Side-chain edits in a minibinder against thioredoxin

Thioredoxin, a small redox protein, posed the problem of recognizing a surface built largely from loops, where nonpolar side chains lie among exposed backbone groups. Covering such a site strips water from both, which favors the nonpolar atoms but can leave the polar ones without partners. All structures and binding effects described here came from a predictive model, and none was measured at the bench.

Target sequence: MAIVKATDQSFSAETSEGVVLADFWAPWCGPCKMIAPVLEELDQEMGDKLKIVKIDVDENQETAGKYGVMSIPTLLVLKDGEVVETSVGFKPKEALQELVNKHL

Starting binder, 91 residues: QNNSMKKYVLLVYALKDDDGNPFFEFVTYGPKPRGGPRIDAEELTEESLREALEEFLELYREDGYKKVSAKFIKKDKFKEFTQYQYELTLQ

Predicted structure:
């Protein structure tokens, strides 16, 4: 499954079903860019078990507020539209995979 | 009286650029000071972090904040860099 680019208008719909890892990032954020290859590896390894959604908080200023995101990178695990994990700051692949696996 | 005081998460990353030059990158979703999020360093030590953090906080004071502080929360060391988390208070 390809990683999905979300906006303030599409985020709710893109994260409404199944287990979703949502990445809040911005182009100026160095550590956010370091997560990008981690997400590509997770997408390849997890297949249809995990949907990955990315949202640029500079271009989409409403969604971070709705979900209480106070810094970037922040990753949320959502299950059927409900936030079940919040991960503030950079995390390596193994840590993110562990968070996701709790809710499969 | 203190209803304008706000708290944010501040992440500080001890990093090296593509040429190997060390710097600290400051990331928060709260108000950003003028002067940008990066402060160059000659080395990545606890002393240089403290100096860079004070330089970063001073940018807020230059923007007119009267009380600016950062409370250390935790440190996470990763293979490629170190991440520090602070509670940033701005008033």
């Amino acid at each position: 499954m390809a990683i999905v680019k979300a906006t303030d208008q599409s985020f709710s719909a893109e994260t409404s079903e199944g287990v979703v890892l949502a990445d809040f990032w911005a182009p100026w954020c160095g550590p956010c860019k370091m997560i990008a290859p981690v997400l590509e590896e997770l997408d390849q390894e997890m297949g249809d078990k995990l949907k990955i959604v990315k949202i640029d908080v500079d271009e989409n200023q409403e969604t971070a507020g709705k979900y209480g995101v106070m810094s970037i990178p922040t990753l949320l695990v959502l299950k059927d539209g409900e936030v079940v994990e919040t991960s503030v700051g950079f995390k390596p692949k193994e840590a993110l995979q562990e968070l996701v696996n709790k809710h499969l | 009286q203190n209803n304008s005081m706000k708290k944010y998460v501040l992440l500080v990353y001890a990093l090296k650029d593509d040429d190997g030059n060390p710097f600290f990158e400051f990331v928060t979703y709260g108000p950003k000071p003028r002067g940008g999020p990066r402060i160059d360093a000659e080395e990545l030590t606890e002393e240089s972090l403290r100096e860079a953090l004070e330089e970063f906080l001073e940018l807020y004071r230059e923007d007119g904040y009267k009380k600016v502080s950062a409370k250390f929360i935790k440190k996470d060391k990763f293979k490629e860099f170190t991440q520090y988390q602070y509670e940033l208070t701005l008033q």

Each mutant was compared with the parent, meaning the best design up to that point.

1. The edits p.Thr28Val/p.Lys75Val replaced a loop threonine that grazed target Met70 and Ser71, and a strand 4 lysine with no lasting target contact. The predicted effect was neutral, and neither was kept. Val28 also brushed target Trp28, Val75 stayed out of contact, and binder Val9 gained a backbone hydrogen bond to target Ser71. Both edited positions were probably too peripheral to matter much.

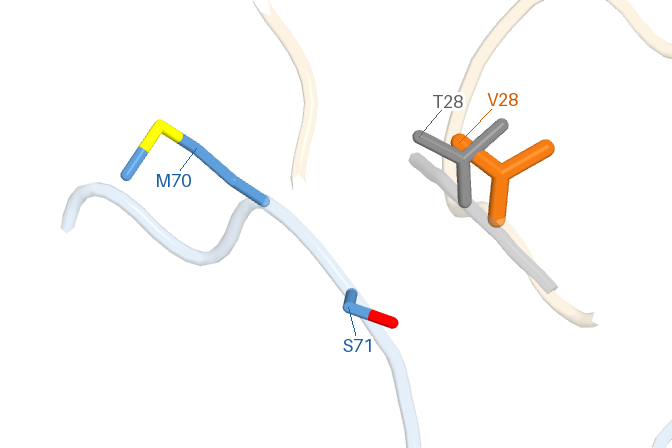
The p.Thr28Val edit beside target Met70 and Ser71, with the old side chain gray, the new one orange and target residues blue. Each close-up shows one of several predicted models, with close polar atoms joined by dashes; the text follows the consensus of the predictions, so the two can differ.

2. In strand 1, p.Leu15Ile altered a leucine that rested on target Met34. This was neutral in the prediction, so the parent stood. Isoleucine only skimmed the methionine, suggesting that the leucine's contact had contributed little.

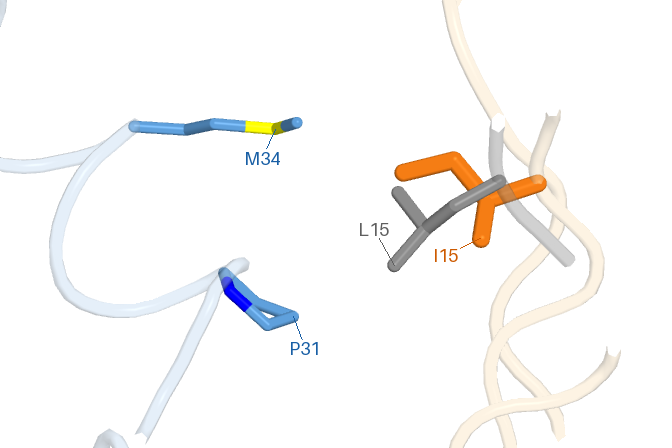
The p.Leu15Ile edit with target Pro31 and Met34.

3. On the same strand, p.Leu11His replaced a leucine lying against target Ser71 and Val88. Predicted binding was essentially unchanged, and leucine stayed. Histidine kept the Val88 contact and hydrogen-bonded to Ser71, while binder Val27 lost its backbone bond to that serine. One polar interaction may simply have offset the other.

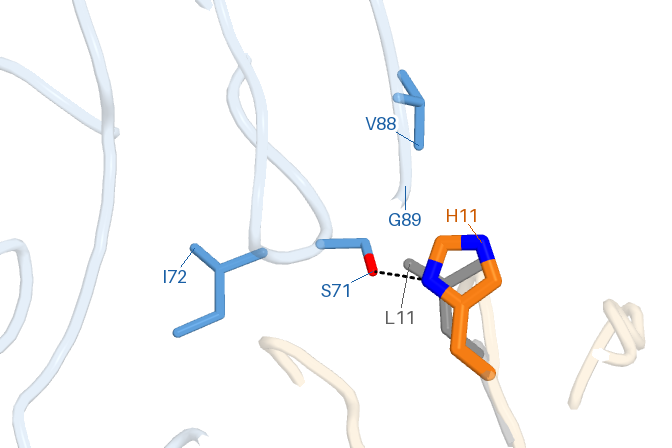
The p.Leu11His edit with target Ser71, Ile72, Val88 and Gly89.

4. Two aromatic residues gave way in p.Tyr29Leu/p.Phe81Leu. The loop tyrosine had touched target Val57, Ala64 and Met70, with a main-chain hydrogen bond to Met70, and the strand 5 phenylalanine had touched target Met34 and Phe90. The predicted effect was strongly positive, and this mutant became the parent. Leu29 kept the bond and settled against target Val69, Met70, Ser71 and Ile72, while Leu81 added target Pro31. Binder Tyr13 gained a bond to the backbone of target Phe90, which binder Glu80 now also touched. Leucine may have fitted the Met70 loop more closely, but neither edit could be credited alone.

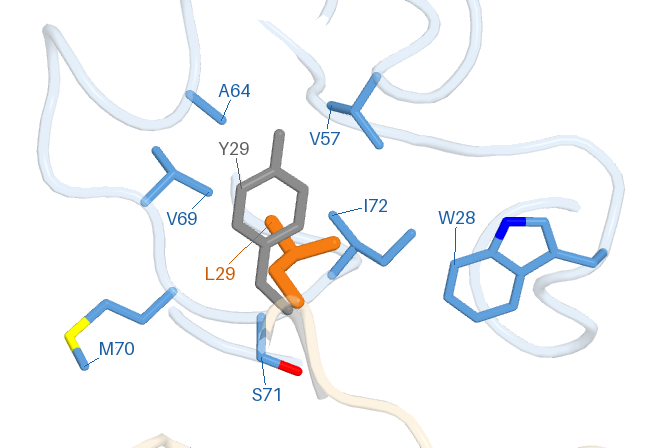
The p.Tyr29Leu edit with target Val57, Ala64 and Val69 through Ile72.

5. The loop edit p.Glu80Ile removed a charged side chain that leaned on target Met34 and Phe90. Its predicted effect was neutral, and it was not carried forward. Isoleucine met the same two residues, but binder Leu81 lost contact with Met34, so the added nonpolar surface seemed to bring no net improvement in packing.

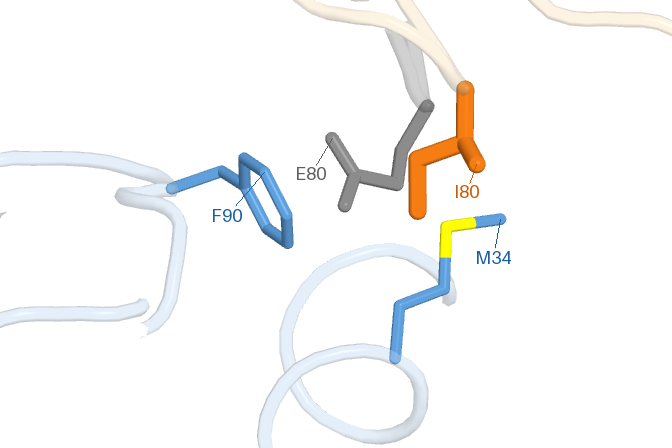
The p.Glu80Ile edit beside target Met34 and Phe90.

6. In strand 5, p.Gln83Ser shortened a glutamine that lay over target Gly89 and hydrogen-bonded to the backbone of target Phe90. A strongly negative predicted effect left the parent in place. Serine made no stable contact, and the main-chain bond between binder Leu29 and target Met70 disappeared. Binder Phe78 traded target Phe90 for Lys91, which was no longer near binder Lys74. Serine was probably too short to reach the target backbone, and losing that anchor may have shifted the whole interface.

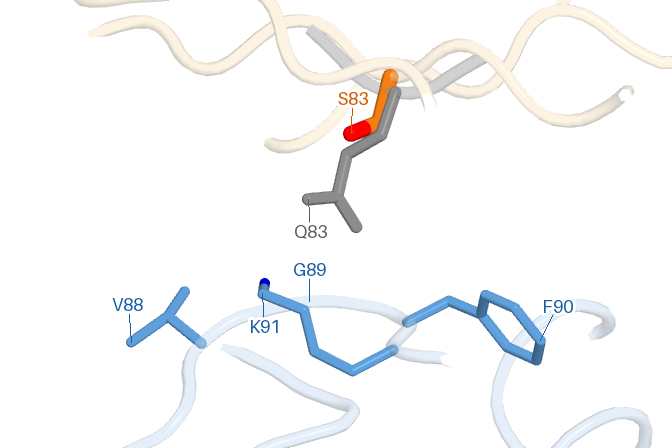
The p.Gln83Ser edit with target Val88 through Lys91.

7. With p.Leu15Tyr, a ring replaced a leucine that in this parent only brushed target Pro31 and Met34. The predicted effect was positive, and the edit was adopted. Tyrosine packed against both residues, and binder Tyr13 moved its hydrogen bond from the backbone of target Phe90 to that of Ile72. The longer, flat side chain likely closed a gap to the target helix that leucine and isoleucine had covered poorly.

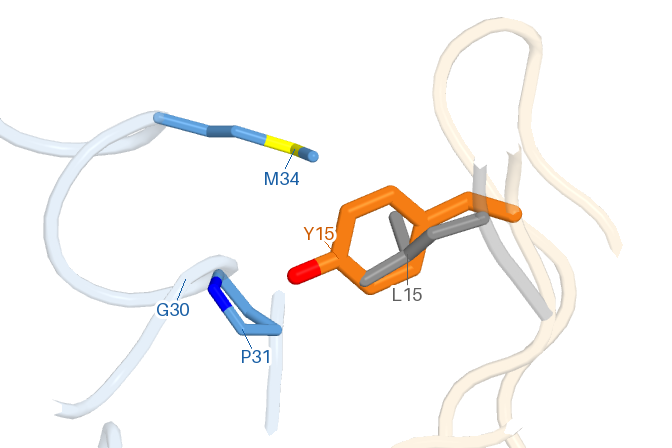
The p.Leu15Tyr edit with target Gly30, Pro31 and Met34.

8. The edit p.Leu29Ala trimmed the leucine that contacted target Val69 through Ile72. In the prediction its effect was negative, so leucine was retained. Alanine preserved the main-chain bond to target Met70 but packed against that residue alone. The side chain's nonpolar contacts therefore appeared to contribute beyond the backbone pairing.

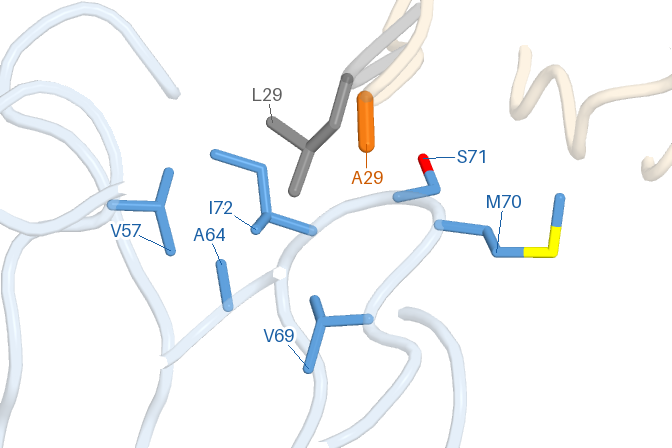
The p.Leu29Ala edit facing target Val69 through Ile72.

9. On strand 4, p.Phe78Ile exchanged the ring that sat against target Phe90 and Pro92 for a branched chain. The predicted effect was negative, and the parent held. Isoleucine still touched both, but binder Tyr13 lost its bond to target Ile72, and binder Glu80 and Leu81 parted from target Phe90 and Pro31, respectively. The broad ring may have helped seat its neighbors.

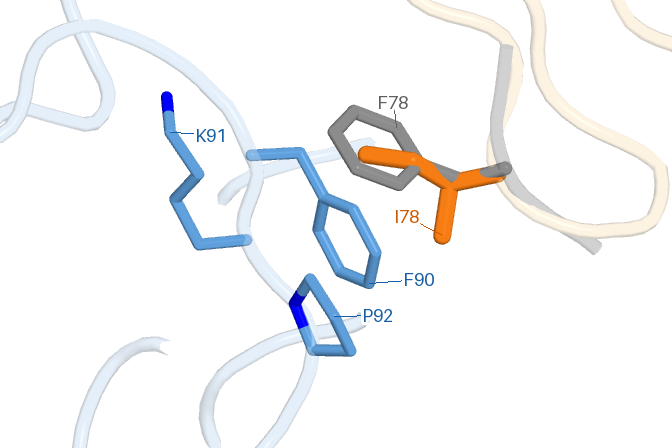
The p.Phe78Ile edit with target Phe90, Lys91 and Pro92.

10. Through p.Leu11Ser, a small polar residue replaced the leucine on target Ser71 and Val88. The modelled effect was neutral, leaving the parent as it was. Ser11 hydrogen-bonded to target Ser71, while its Val88 contact and binder Val27's backbone bond to Ser71 lapsed. Binder Tyr13 reached target Pro73, and binder Gln85 bonded to the Val88 backbone. As with histidine, gains and losses apparently balanced.

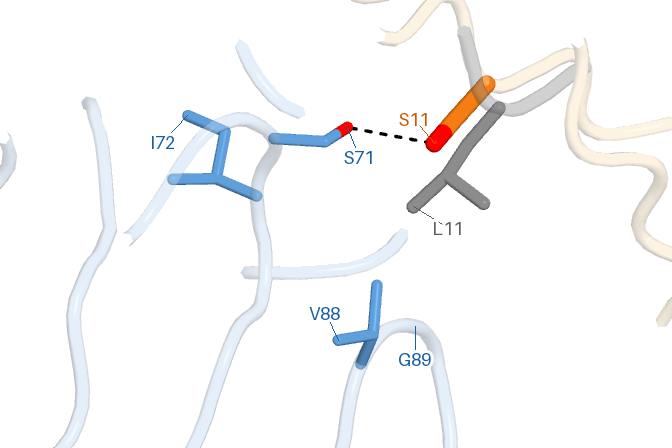
The p.Leu11Ser edit with target Ser71, Ile72, Val88 and Gly89.

11. The isomeric swap p.Leu29Ile reshaped the side chain lying along target Val69 through Ile72. It had a negative predicted effect and was dropped. Isoleucine touched the same residues and kept the main-chain bond to target Met70, so the contacts did not explain the result. Branching next to the backbone may have suited this loop less well.

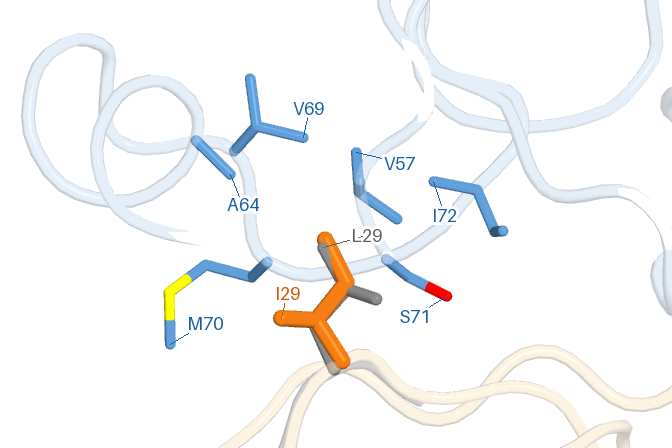
The p.Leu29Ile edit alongside target Val69 through Ile72.

12. The pair p.Leu11Asp/p.Tyr13Met changed the leucine on target Ser71 and Val88, and the tyrosine that touched target Pro31 and bonded to the Ile72 backbone. Together their predicted effect was negative, and neither was kept. Asp11 only grazed Ser71 and Ile72, while Met13 retained Pro31 without the hydrogen bond. Amid other rearrangements, binder Tyr15 lost target Pro31, binder Leu29 lost target Val69, and binder Val27 lost its bond to Ser71. A partly buried charge, the missing hydroxyl or both could have been responsible.

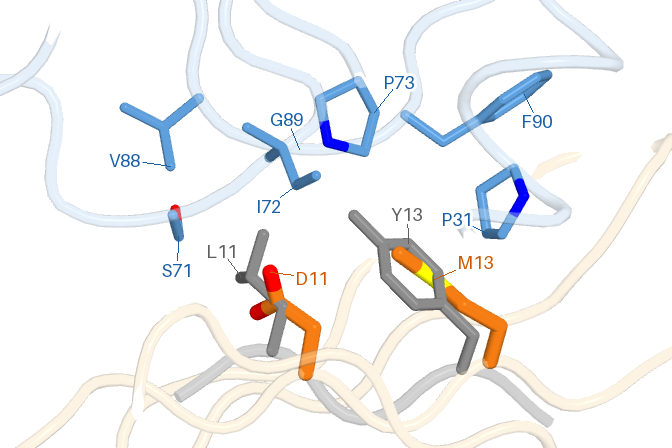
The p.Leu11Asp/p.Tyr13Met edits with target Pro31, Ser71, Ile72 and Val88.

13. Earlier in strand 1, p.Val9Phe enlarged a valine that touched target Met70 and Ser71. Valine remained, because the predicted effect was negative. Phenylalanine met the same residues, but the hydrogen bonds from binder Tyr13, Val27 and Leu29 to target Ile72, Ser71 and Met70, respectively, were lost. The ring probably held the binder away from that loop.

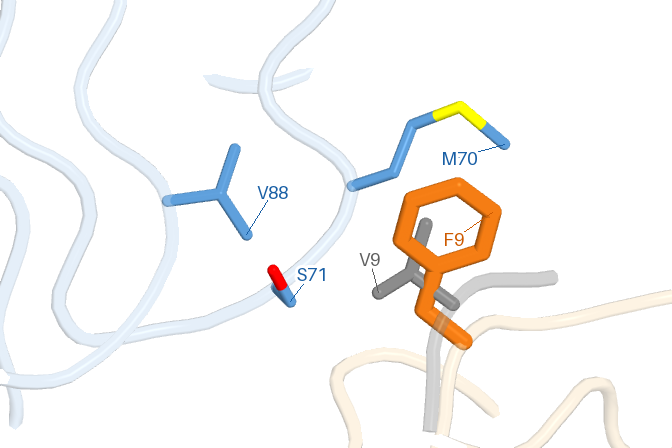
The p.Val9Phe edit with target Met70, Ser71 and Val88.

14. In strand 2, p.Val27Gln replaced a valine that contacted target Trp28 and Ile72 and made a backbone hydrogen bond to target Ser71. The predicted effect was neutral, and the parent was unchanged. Glutamine kept both packing partners and bonded to the Ile72 backbone. Binder Pro33 gained contact with target Val57, Val69 and Met70, perhaps compensating as binder Val9 left Met70 and Ser71 and binder Leu11 left Ser71.

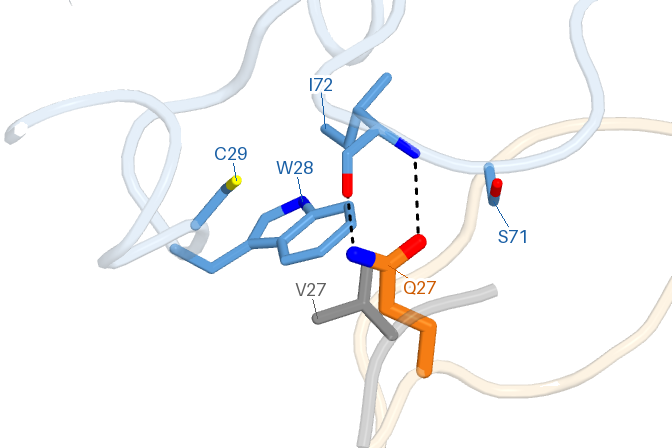
The p.Val27Gln edit with target Trp28, Cys29, Ser71 and Ile72.

15. The edit p.Lys7Tyr changed a strand 1 lysine that scarcely reached target Met70. A positive predicted effect made this mutant the parent. Tyrosine's contact with Met70 was just as faint. Binder Tyr13 switched its bond from target Ile72 back to Phe90, and binder Lys32 and Glu80 left target Trp28 and Phe90, respectively. These contacts offered no clear explanation, although an effect on the binder's own sheet was possible.

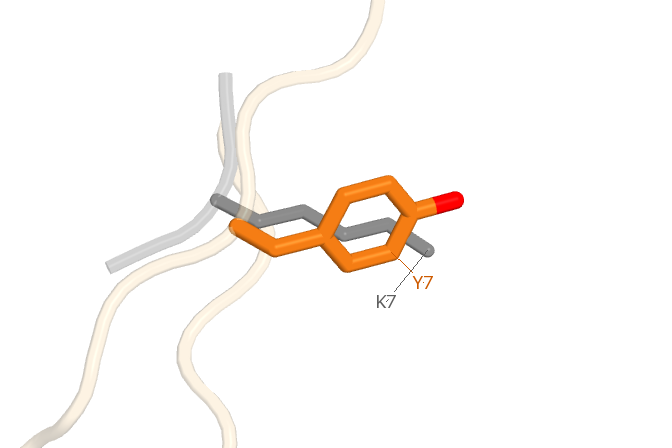
The p.Lys7Tyr edit, with no target residue near enough to be drawn.

16. In p.Tyr13Ile/p.Leu81Phe, the outgoing tyrosine had touched target Pro31 and Pro73 and bonded to the backbone of target Phe90, and the leucine had rested on Phe90. The predicted effect was large and negative, and both edits were discarded. Ile13 kept only Pro31, whereas Phe81 touched target Met34 and Phe90. Losing the tyrosine's reach and hydroxyl was a plausible cause, consistent with mutant 12. However, mutant 4 had improved when Phe81 was removed, so either edit could have contributed.

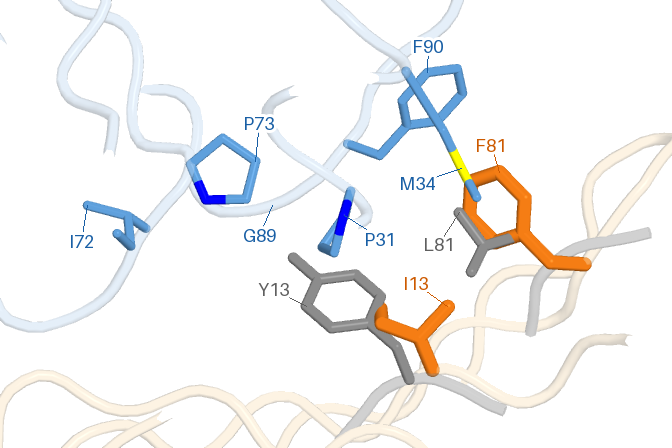
The p.Tyr13Ile/p.Leu81Phe edits with target Pro31, Met34, Pro73 and Phe90.

17. A side chain was added by p.Gly36Asn, at a loop glycine in glancing contact with target Trp28. Its predicted effect was strongly negative, and glycine stayed. The mutant could not be placed reliably on the target, so no new contacts could be assigned. The loop may have needed glycine's small size or its unusual backbone angles.

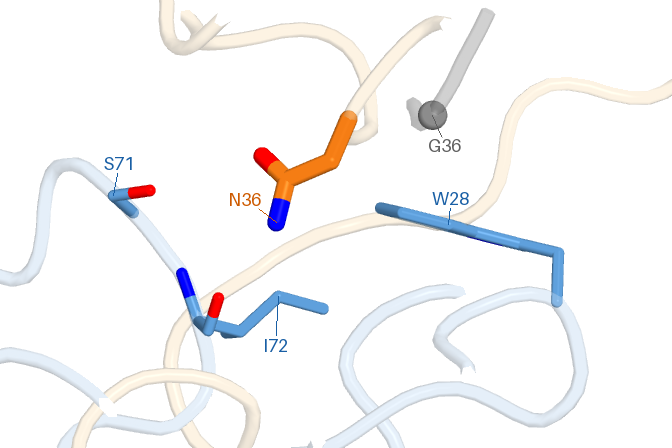
The p.Gly36Asn mutant laid onto the parent's pose, with target Trp28, Ser71 and Ile72.

18. The edit p.Tyr15Val shortened the side chain that covered target Pro31 and Met34. The parent stood, as the prediction gave a strongly negative effect. Valine made no persistent target contact, although binder Phe78 picked up target Lys91. Taken with the leucine and isoleucine variants, this suggested that position 15 needed enough length and breadth to cover the helix.

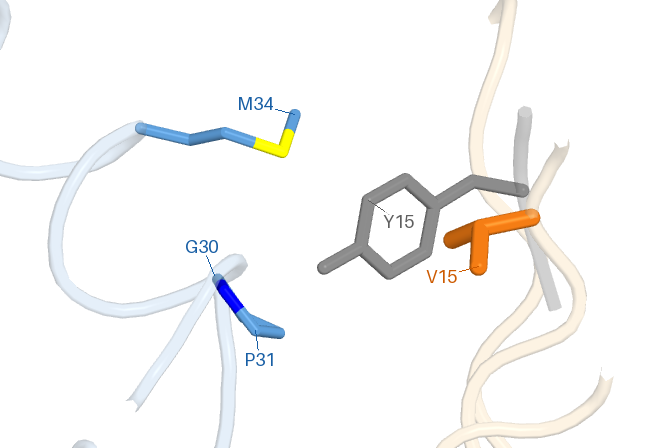
The p.Tyr15Val edit with target Gly30, Pro31 and Met34.

The best design was mutant 15, which carried p.Lys7Tyr/p.Leu15Tyr/p.Tyr29Leu/p.Phe81Leu. Relative to the start, the predicted effect was strongly positive, and the interface was modelled with confidence.

Final sequence: QNNSMKYYVLLVYAYKDDDGNPFFEFVTLGPKPRGGPRIDAEELTEESLREALEEFLELYREDGYKKVSAKFIKKDKFKELTQYQYELTLQ

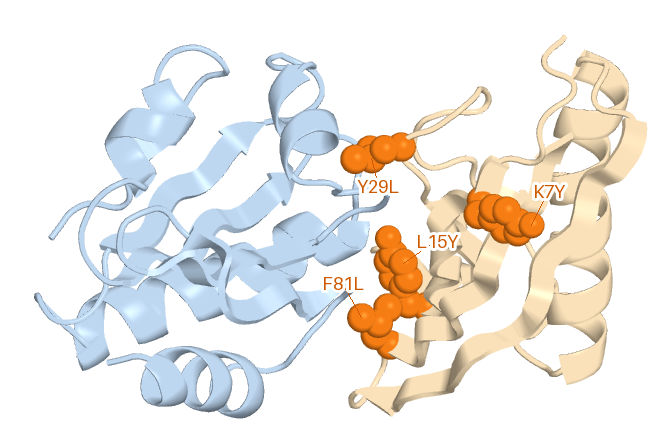
The final complex, with the target pale blue, the binder pale orange and side chains that differ from the start as orange spheres.

For this target, the predictions favored well-fitted nonpolar contacts combined with hydrogen bonds to exposed backbone. Along the target's Val69 to Ile72 loop, they preferred leucine at binder position 29, paired with the Met70 main chain, and a compact valine at position 9. Over target Pro31 and Met34 they favored tyrosine at 15. Around target Phe90 they favored an aromatic ring at 78 and a glutamine at 83, long enough to reach the backbone. Binder Tyr13 and Leu81 belonged to the preferred arrangement, though neither was tested alone, and Tyr7 helped for unclear reasons.

Binder position 11 tolerated histidine or serine, 27 tolerated glutamine and 80 tolerated isoleucine, all without predicted gain. The predictions argued against short side chains at 15, 29 and 83, isoleucine at 29 or 78, a bulky ring at 9, and asparagine in place of the binder's Gly36.